# A minibinder for a Lactobacillaceae response regulator

The target, a response regulator from Lactobacillaceae or one domain of it: MFPIYLLEDDSKQRANFAAIIKNTIMIHDLAMGLICETDNSQTLMNFVDQTHQGLFFLDMQIGKQKDEGLSTAMKIREQIVGAQIVFITTHDELSILTLERKVSPLDYILKDKGLDNIKQNIIEDILKVNDLLKSDEYKRENMFNYHIGTQYYSIPISEIIYLSTSKLNPHRVTLITKTKRPNLSAI

The starting binder, 66 residues long: SEEAEIVRRLLDDLIAVIEELKENGIDEESREFLRQERISLLEELFENGGDFEEIKKYYRYFKRNL

The target site consists of helical residues Lys22, Asn23, Met26, Ile27, His28 and Lys119, together with Asp29 in a loop. From its second helix, the binder presents Ile39, Leu42, Glu43 and Phe46, which all meet target Ile27. From its third, Phe52, Ile55 and Lys56 rest against target Met26, while Tyr59 and Lys63 reach target Asp29.

All structures and effects on binding here are computed predictions, not measurements. Each variant is compared with the parent sequence, meaning the best design up to that point.

## Binder helix 3 and neighbouring Phe46

What happens with Phe52Met/Tyr59Ile? The variant ranks lower than the parent sequence. Binder Phe52 lies against target Lys22, Asn23 and Met26, and Tyr59 hydrogen-bonds to target Asp29, but the variant has no reliable placement on the target. Methionine lacks the flat ring and isoleucine cannot make the hydrogen bond, so either change could be responsible.

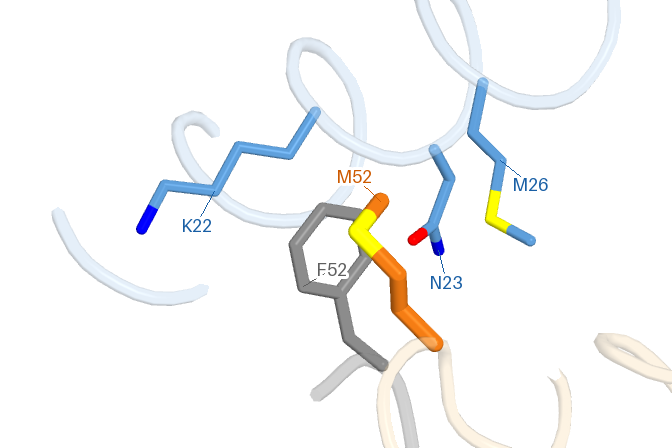
Phe52Met beside target Lys22, Asn23 and Met26, with the old side chain in gray, the new one in orange and target residues in blue. Dashes in these pictures mark polar contacts in a single prediction; a bond that most other predictions lack is treated as absent in the text.

How does Arg60Glu fare? Computed binding goes down. Neither side chain at binder position 60 keeps a steady hold on the target, yet the neighbouring Tyr59 loses its hydrogen bond to target Asp29. An added negative charge may be unfavorable on the helix that approaches this aspartate, though any such effect would be indirect.

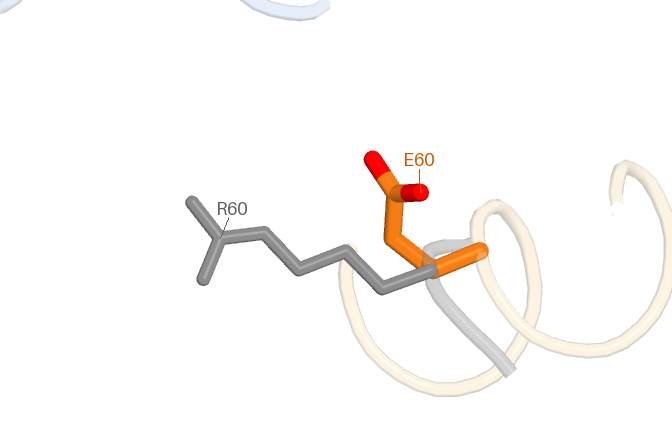
Arg60Glu, with no target residue near enough to be drawn.

What does Phe46Lys do? The modelled interaction gets much weaker. The binder's phenylalanine covers target Asn23, Met26 and Ile27, and with lysine in its place the binder's position becomes uncertain. A flexible, charged side chain is probably a poor substitute for a ring on this largely nonpolar patch.

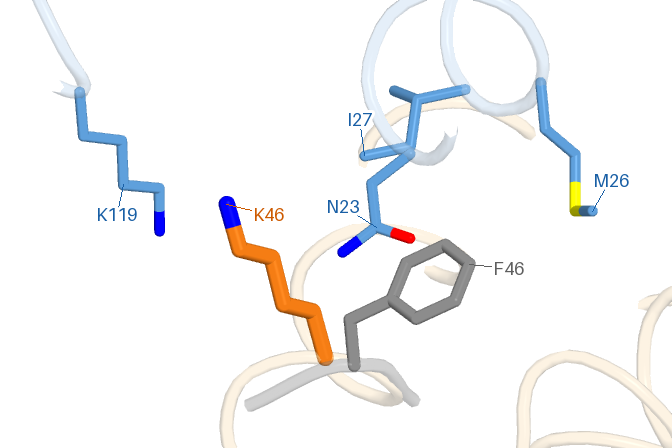
Phe46Lys laid onto the earlier design's pose, with target Asn23, Met26, Ile27 and Lys119.

And Phe46Ala/Tyr59Leu? This pair ranks far lower, with no dependable pose. Alanine is too short to replace the ring over target Met26 and Ile27, and leucine has no hydroxyl to offer target Asp29. Both losses plausibly matter, but their shares cannot be separated.

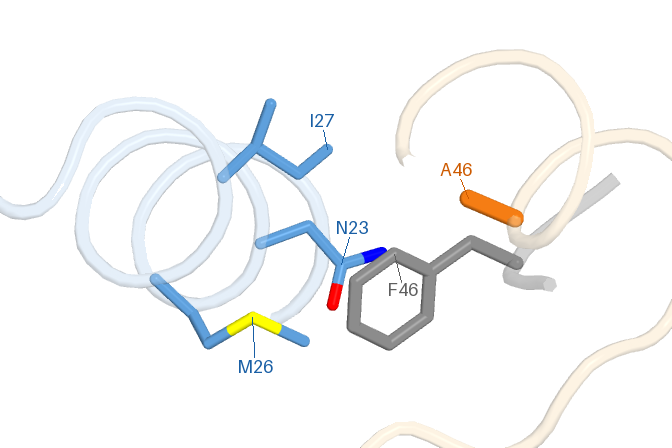
Phe46Ala next to target Asn23, Met26 and Ile27.

## Binder position 52

What is the effect of Phe52Leu? Computed binding goes down. The ring's contacts with target Lys22, Asn23 and Met26 give way to an unsettled complex. Leucine is also hydrophobic, but smaller and branched, which suggests that shape matters here as well as nonpolar character.

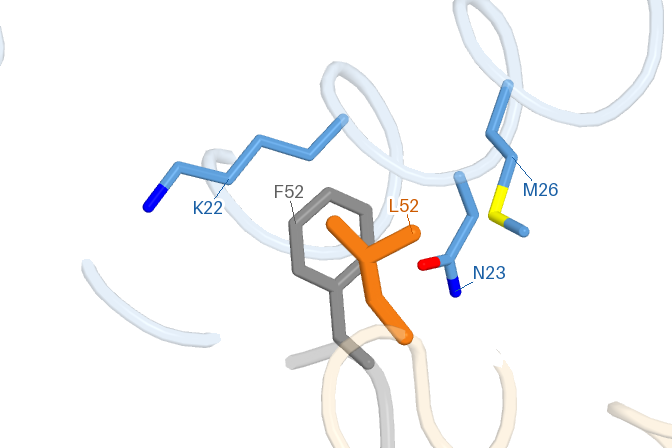
Phe52Leu alongside target Lys22, Asn23 and Met26.

Where does Phe52Asp stand? It ranks lower. The short, charged aspartate makes no lasting contact with the target, even though the ring it replaces lies against positively charged target Lys22. Binder Lys56 gains a hydrogen bond to target Asn23, but Ile55 leaves target Met26 and Tyr59 loses its bond to target Asp29. Removing the ring seems to disturb how the whole third helix sits.

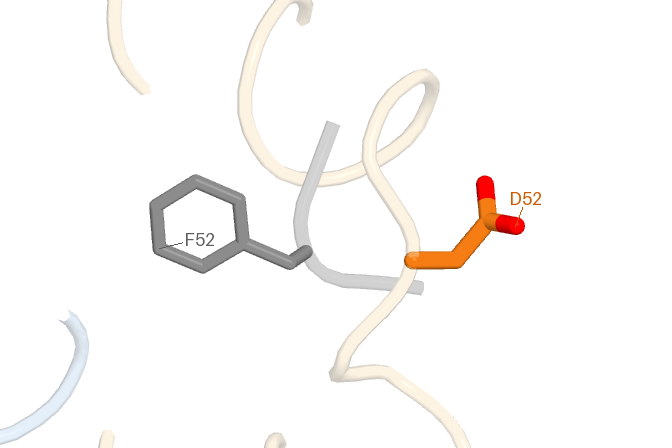
Phe52Asp with the old binder laid onto the new pose, where no target residue is close enough to be drawn.

What comes of Phe52Tyr? The modelled interaction gets stronger, and this variant becomes the parent sequence. Tyrosine meets the same target residues as phenylalanine: Lys22, Asn23 and Met26. Its hydroxyl may suit the polar surroundings while the ring preserves the packing, but no new hydrogen bond appears, so the contacts alone do not explain the gain.

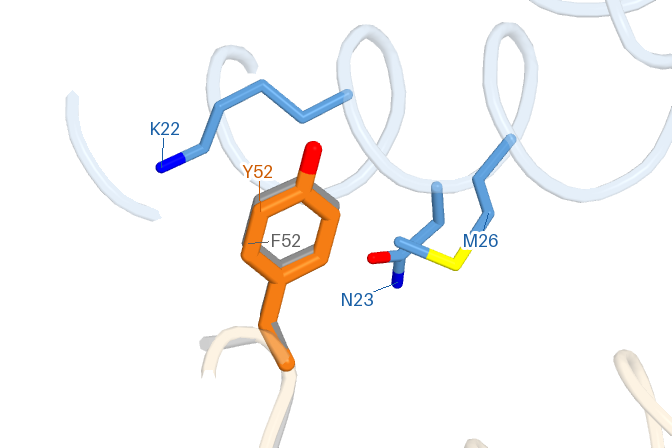
Phe52Tyr with target Lys22, Asn23 and Met26.

## Binder helix 1 and the face formed by helices 2 and 3

How does Ala4Glu/Ala16Pro compare? Computed binding is about the same, and the changes are not kept. Both positions lie in the binder's first helix and have no regular contact with the target before or after. Proline tends to disrupt helices, so a level ranking is little assurance that the fold would be equally stable.

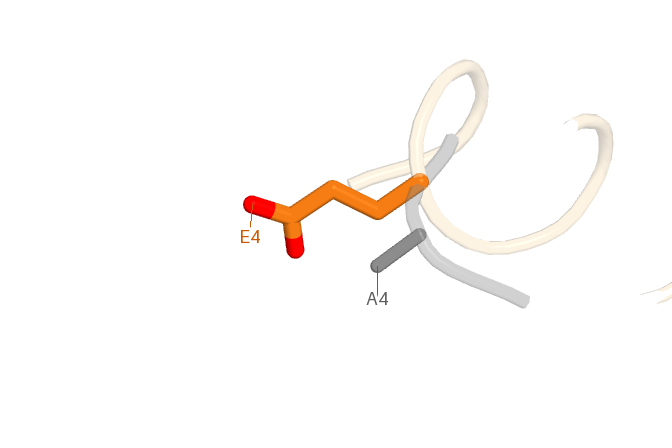
Ala4Glu, with no target residue within drawing range.

What follows from Ile39Leu/Tyr52Trp? The variant ranks far lower. In the parent sequence, binder Ile39 sits against target Ile27 and His28, and Tyr52 against target Lys22, Asn23 and Met26, whereas the variant cannot be placed with confidence. Leucine moves the branch point and tryptophan enlarges the ring, and either might spoil the fit.

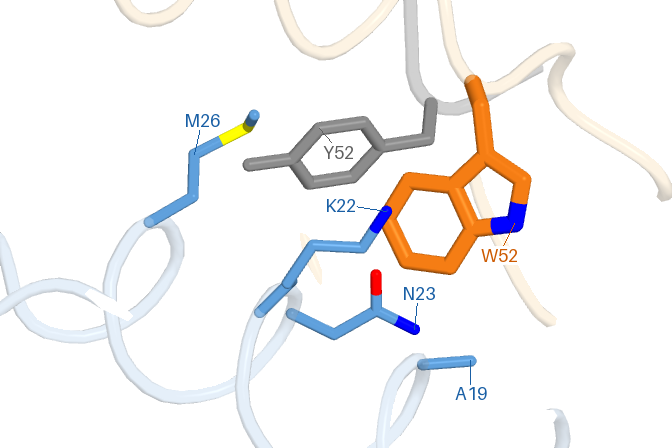
Tyr52Trp laid onto the earlier design's pose, with target Ala19, Lys22, Asn23 and Met26.

What about Arg38Ile/Tyr52Arg? Computed binding drops steeply, and no clear pose emerges. Binder Arg38 only grazes target Ile27, His28 and Asp29, while Tyr52 is well seated. Arginine at 52 would replace that ring with a positive charge near target Lys22, a plausible cause, although losing the polar side chain at 38 may also contribute.

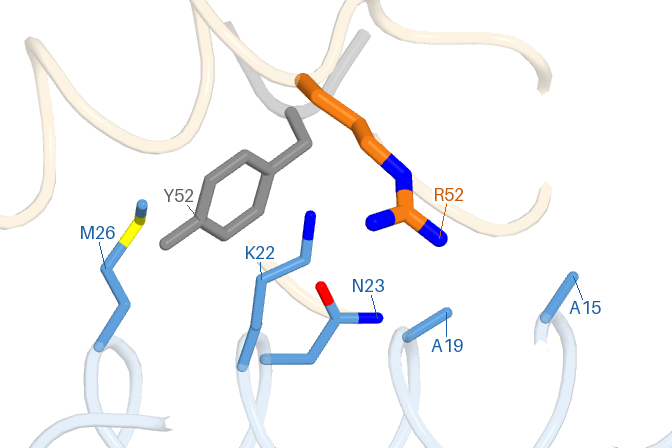
Tyr52Arg laid onto the earlier design's pose, with target Ala15, Ala19, Lys22, Asn23 and Met26.

What does Ile39Leu/Ile55Leu do? The modelled interaction gets much weaker. Binder Ile39 normally touches target Ile27 and His28, and Ile55 touches target Met26, but with the leucines the arrangement is uncertain. Size and hydrophobicity are essentially unchanged, which points to side-chain shape at one or both positions. Ile39Leu is shared with another sharply lower variant, but neither isolates it.

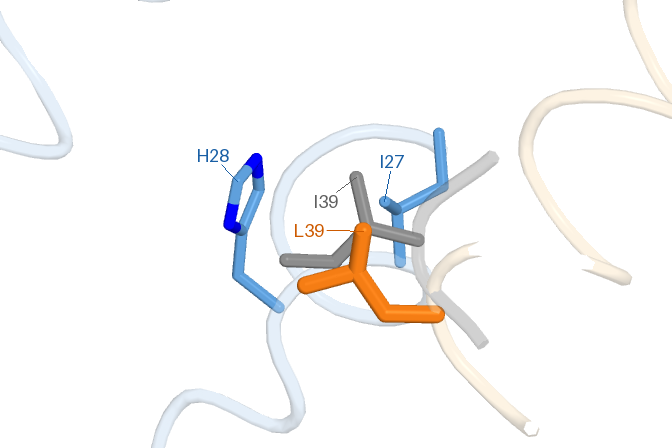
Ile39Leu beside target Ile27 and His28.

How does Arg38Ala/Phe46Tyr turn out? It ranks far below the parent sequence and has no trustworthy placement. Alanine gives up the light touch of binder Arg38 on target Ile27, His28 and Asp29, and tyrosine adds a hydroxyl to the ring covering target Asn23, Met26 and Ile27. That hydroxyl may be awkward to bury, but the paired change leaves this unproven.

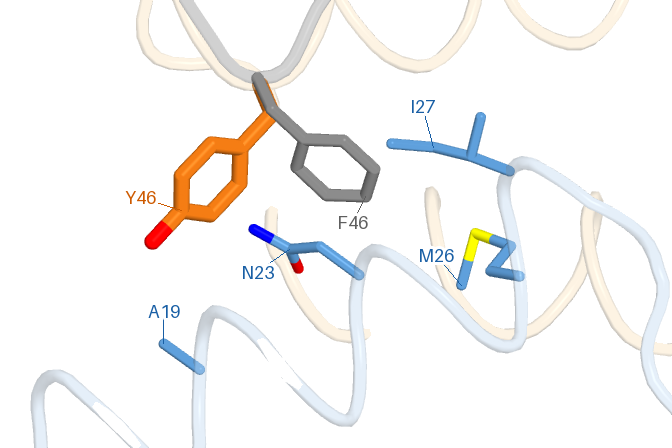
Phe46Tyr laid onto the earlier design's pose, with target Ala19, Asn23, Met26 and Ile27.

What happens with Glu28Pro? The ranking is essentially unchanged, and the parent sequence stays. Binder position 28 lies in the second helix, well before its contact residues, and neither side chain steadily engages the target. This separation from the interface probably explains the lack of effect.

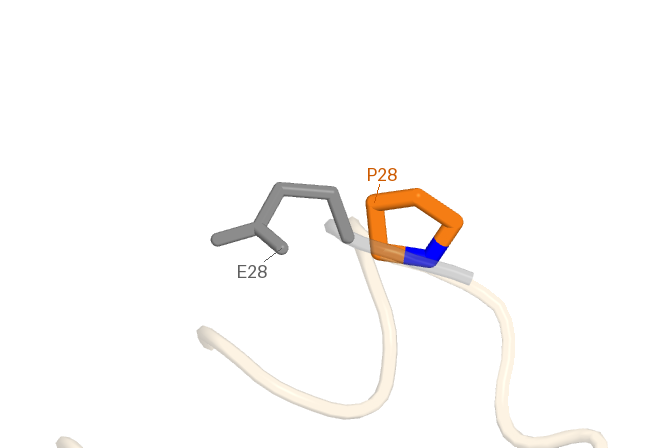
Glu28Pro, with no target residue nearby to draw.

## Around target Met26 and Ile27

What is the result of Leu42Met/Phe62Tyr? Computed binding goes up sharply, and both changes pass into the parent sequence. Binder Met42 meets target Met26 and Ile27, as leucine does, while Tyr62 brushes target Asp29, where phenylalanine has no steady contact. Elsewhere, binder Arg38 gains a hydrogen bond to the backbone of target Ile27, and Ile39 loses touch with target His28. Flexible methionine may let the helix settle more closely, and tyrosine may suit the acidic loop, but neither can be credited alone.

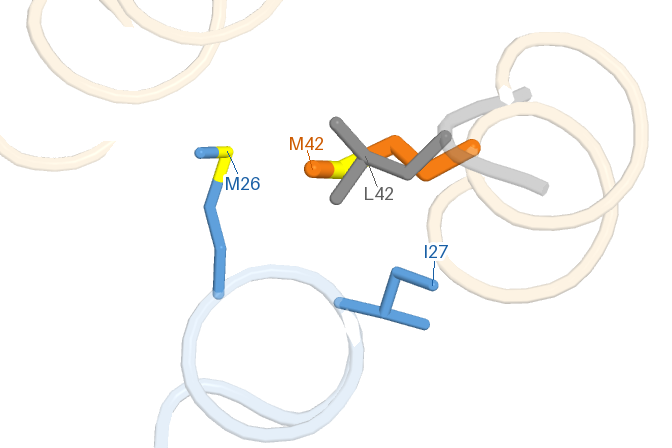
Leu42Met against target Met26 and Ile27.

How does Ile39Met compare with this parent sequence? The modelled interaction is much weaker. Binder Ile39 rests on target Ile27, and with methionine no convincing pose is found. This single change shows that the position is sensitive in its own right. Together with the leucine variants, it suggests a need for isoleucine's compact shape, branched close to the backbone.

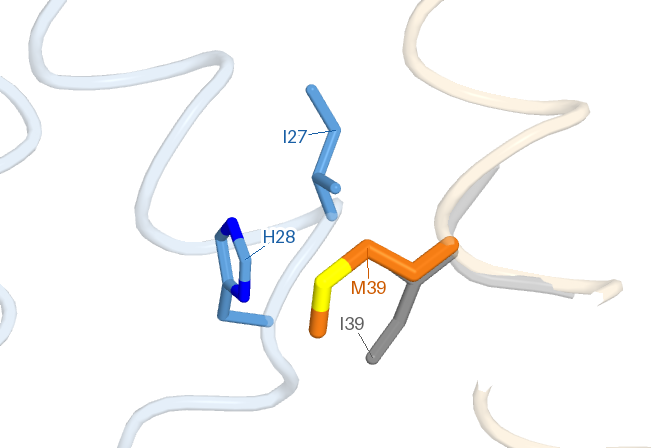
Ile39Met laid onto the earlier design's pose, with target Ile27 and His28.

Where does Ile39Tyr/Tyr52Glu land? It ranks far lower, with the binder's placement in doubt. A bulky ring replaces the isoleucine on target Ile27, and a carboxylate replaces the ring on target Lys22 and Met26. Earlier single changes show that both binder positions are sensitive, so either could account for the fall.

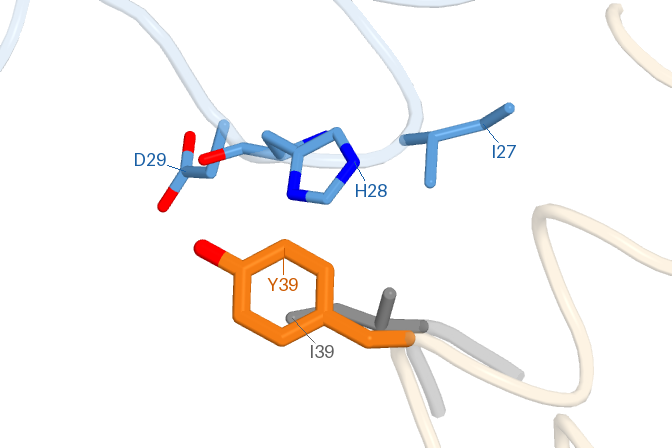
Ile39Tyr laid onto the earlier design's pose, with target Ile27, His28 and Asp29.

And Met42Leu/Tyr52Pro? Computed binding goes far down, and the complex has no settled arrangement. Binder Met42, which lies on target Met26 and Ile27, reverts to leucine, while proline removes the ring on target Lys22 and Met26 and may distort the third helix. Since leucine supports a defined interface in the starting design, proline is the likelier source of the lost pose, though it is not isolated.

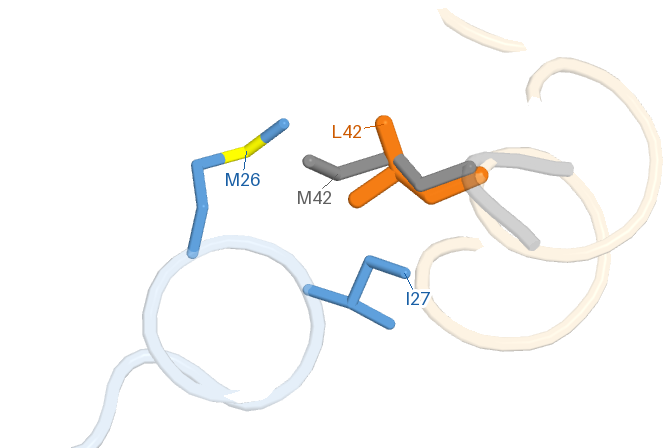
Met42Leu next to target Met26 and Ile27.

## The resulting interface

The best design overall carries Leu42Met/Phe52Tyr/Phe62Tyr: SEEAEIVRRLLDDLIAVIEELKENGIDEESREFLRQERISLMEELFENGGDYEEIKKYYRYYKRNL

It ranks far higher than the starting binder, and its interface is predicted with confidence.

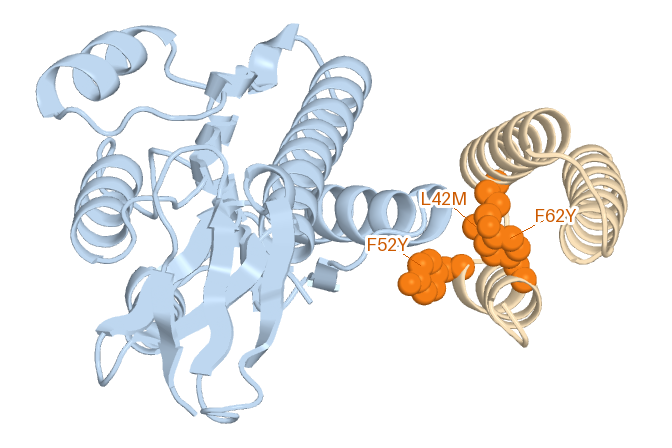
The whole final complex, with the target in pale blue, the binder in pale orange and side chains that differ from the start as orange spheres.

## What this target wants

The predictions favor a closely shaped nonpolar surface over target Met26 and Ile27. On the binder, that means isoleucine at 39, phenylalanine at 46 and a single aromatic ring at 52, preferably tyrosine, against target Lys22 and Met26. Methionine at 42 and tyrosine at 62 are favored as a pair, and Glu43 and Lys56 add packing on target Ile27 and Met26, respectively.

Polar contacts border this patch. Binder Arg38 hydrogen-bonds to the backbone of target Ile27, while target Asp29 receives a hydrogen bond from Tyr59 and a salt bridge from Lys63. These seem worth keeping, although none is tested by a single change.

The predictions argue against lysine at binder position 46, leucine or aspartate at 52, methionine at 39 and glutamate at 60. Even similar hydrophobic residues are risky substitutes at the interface, where shape appears to matter as much as chemistry.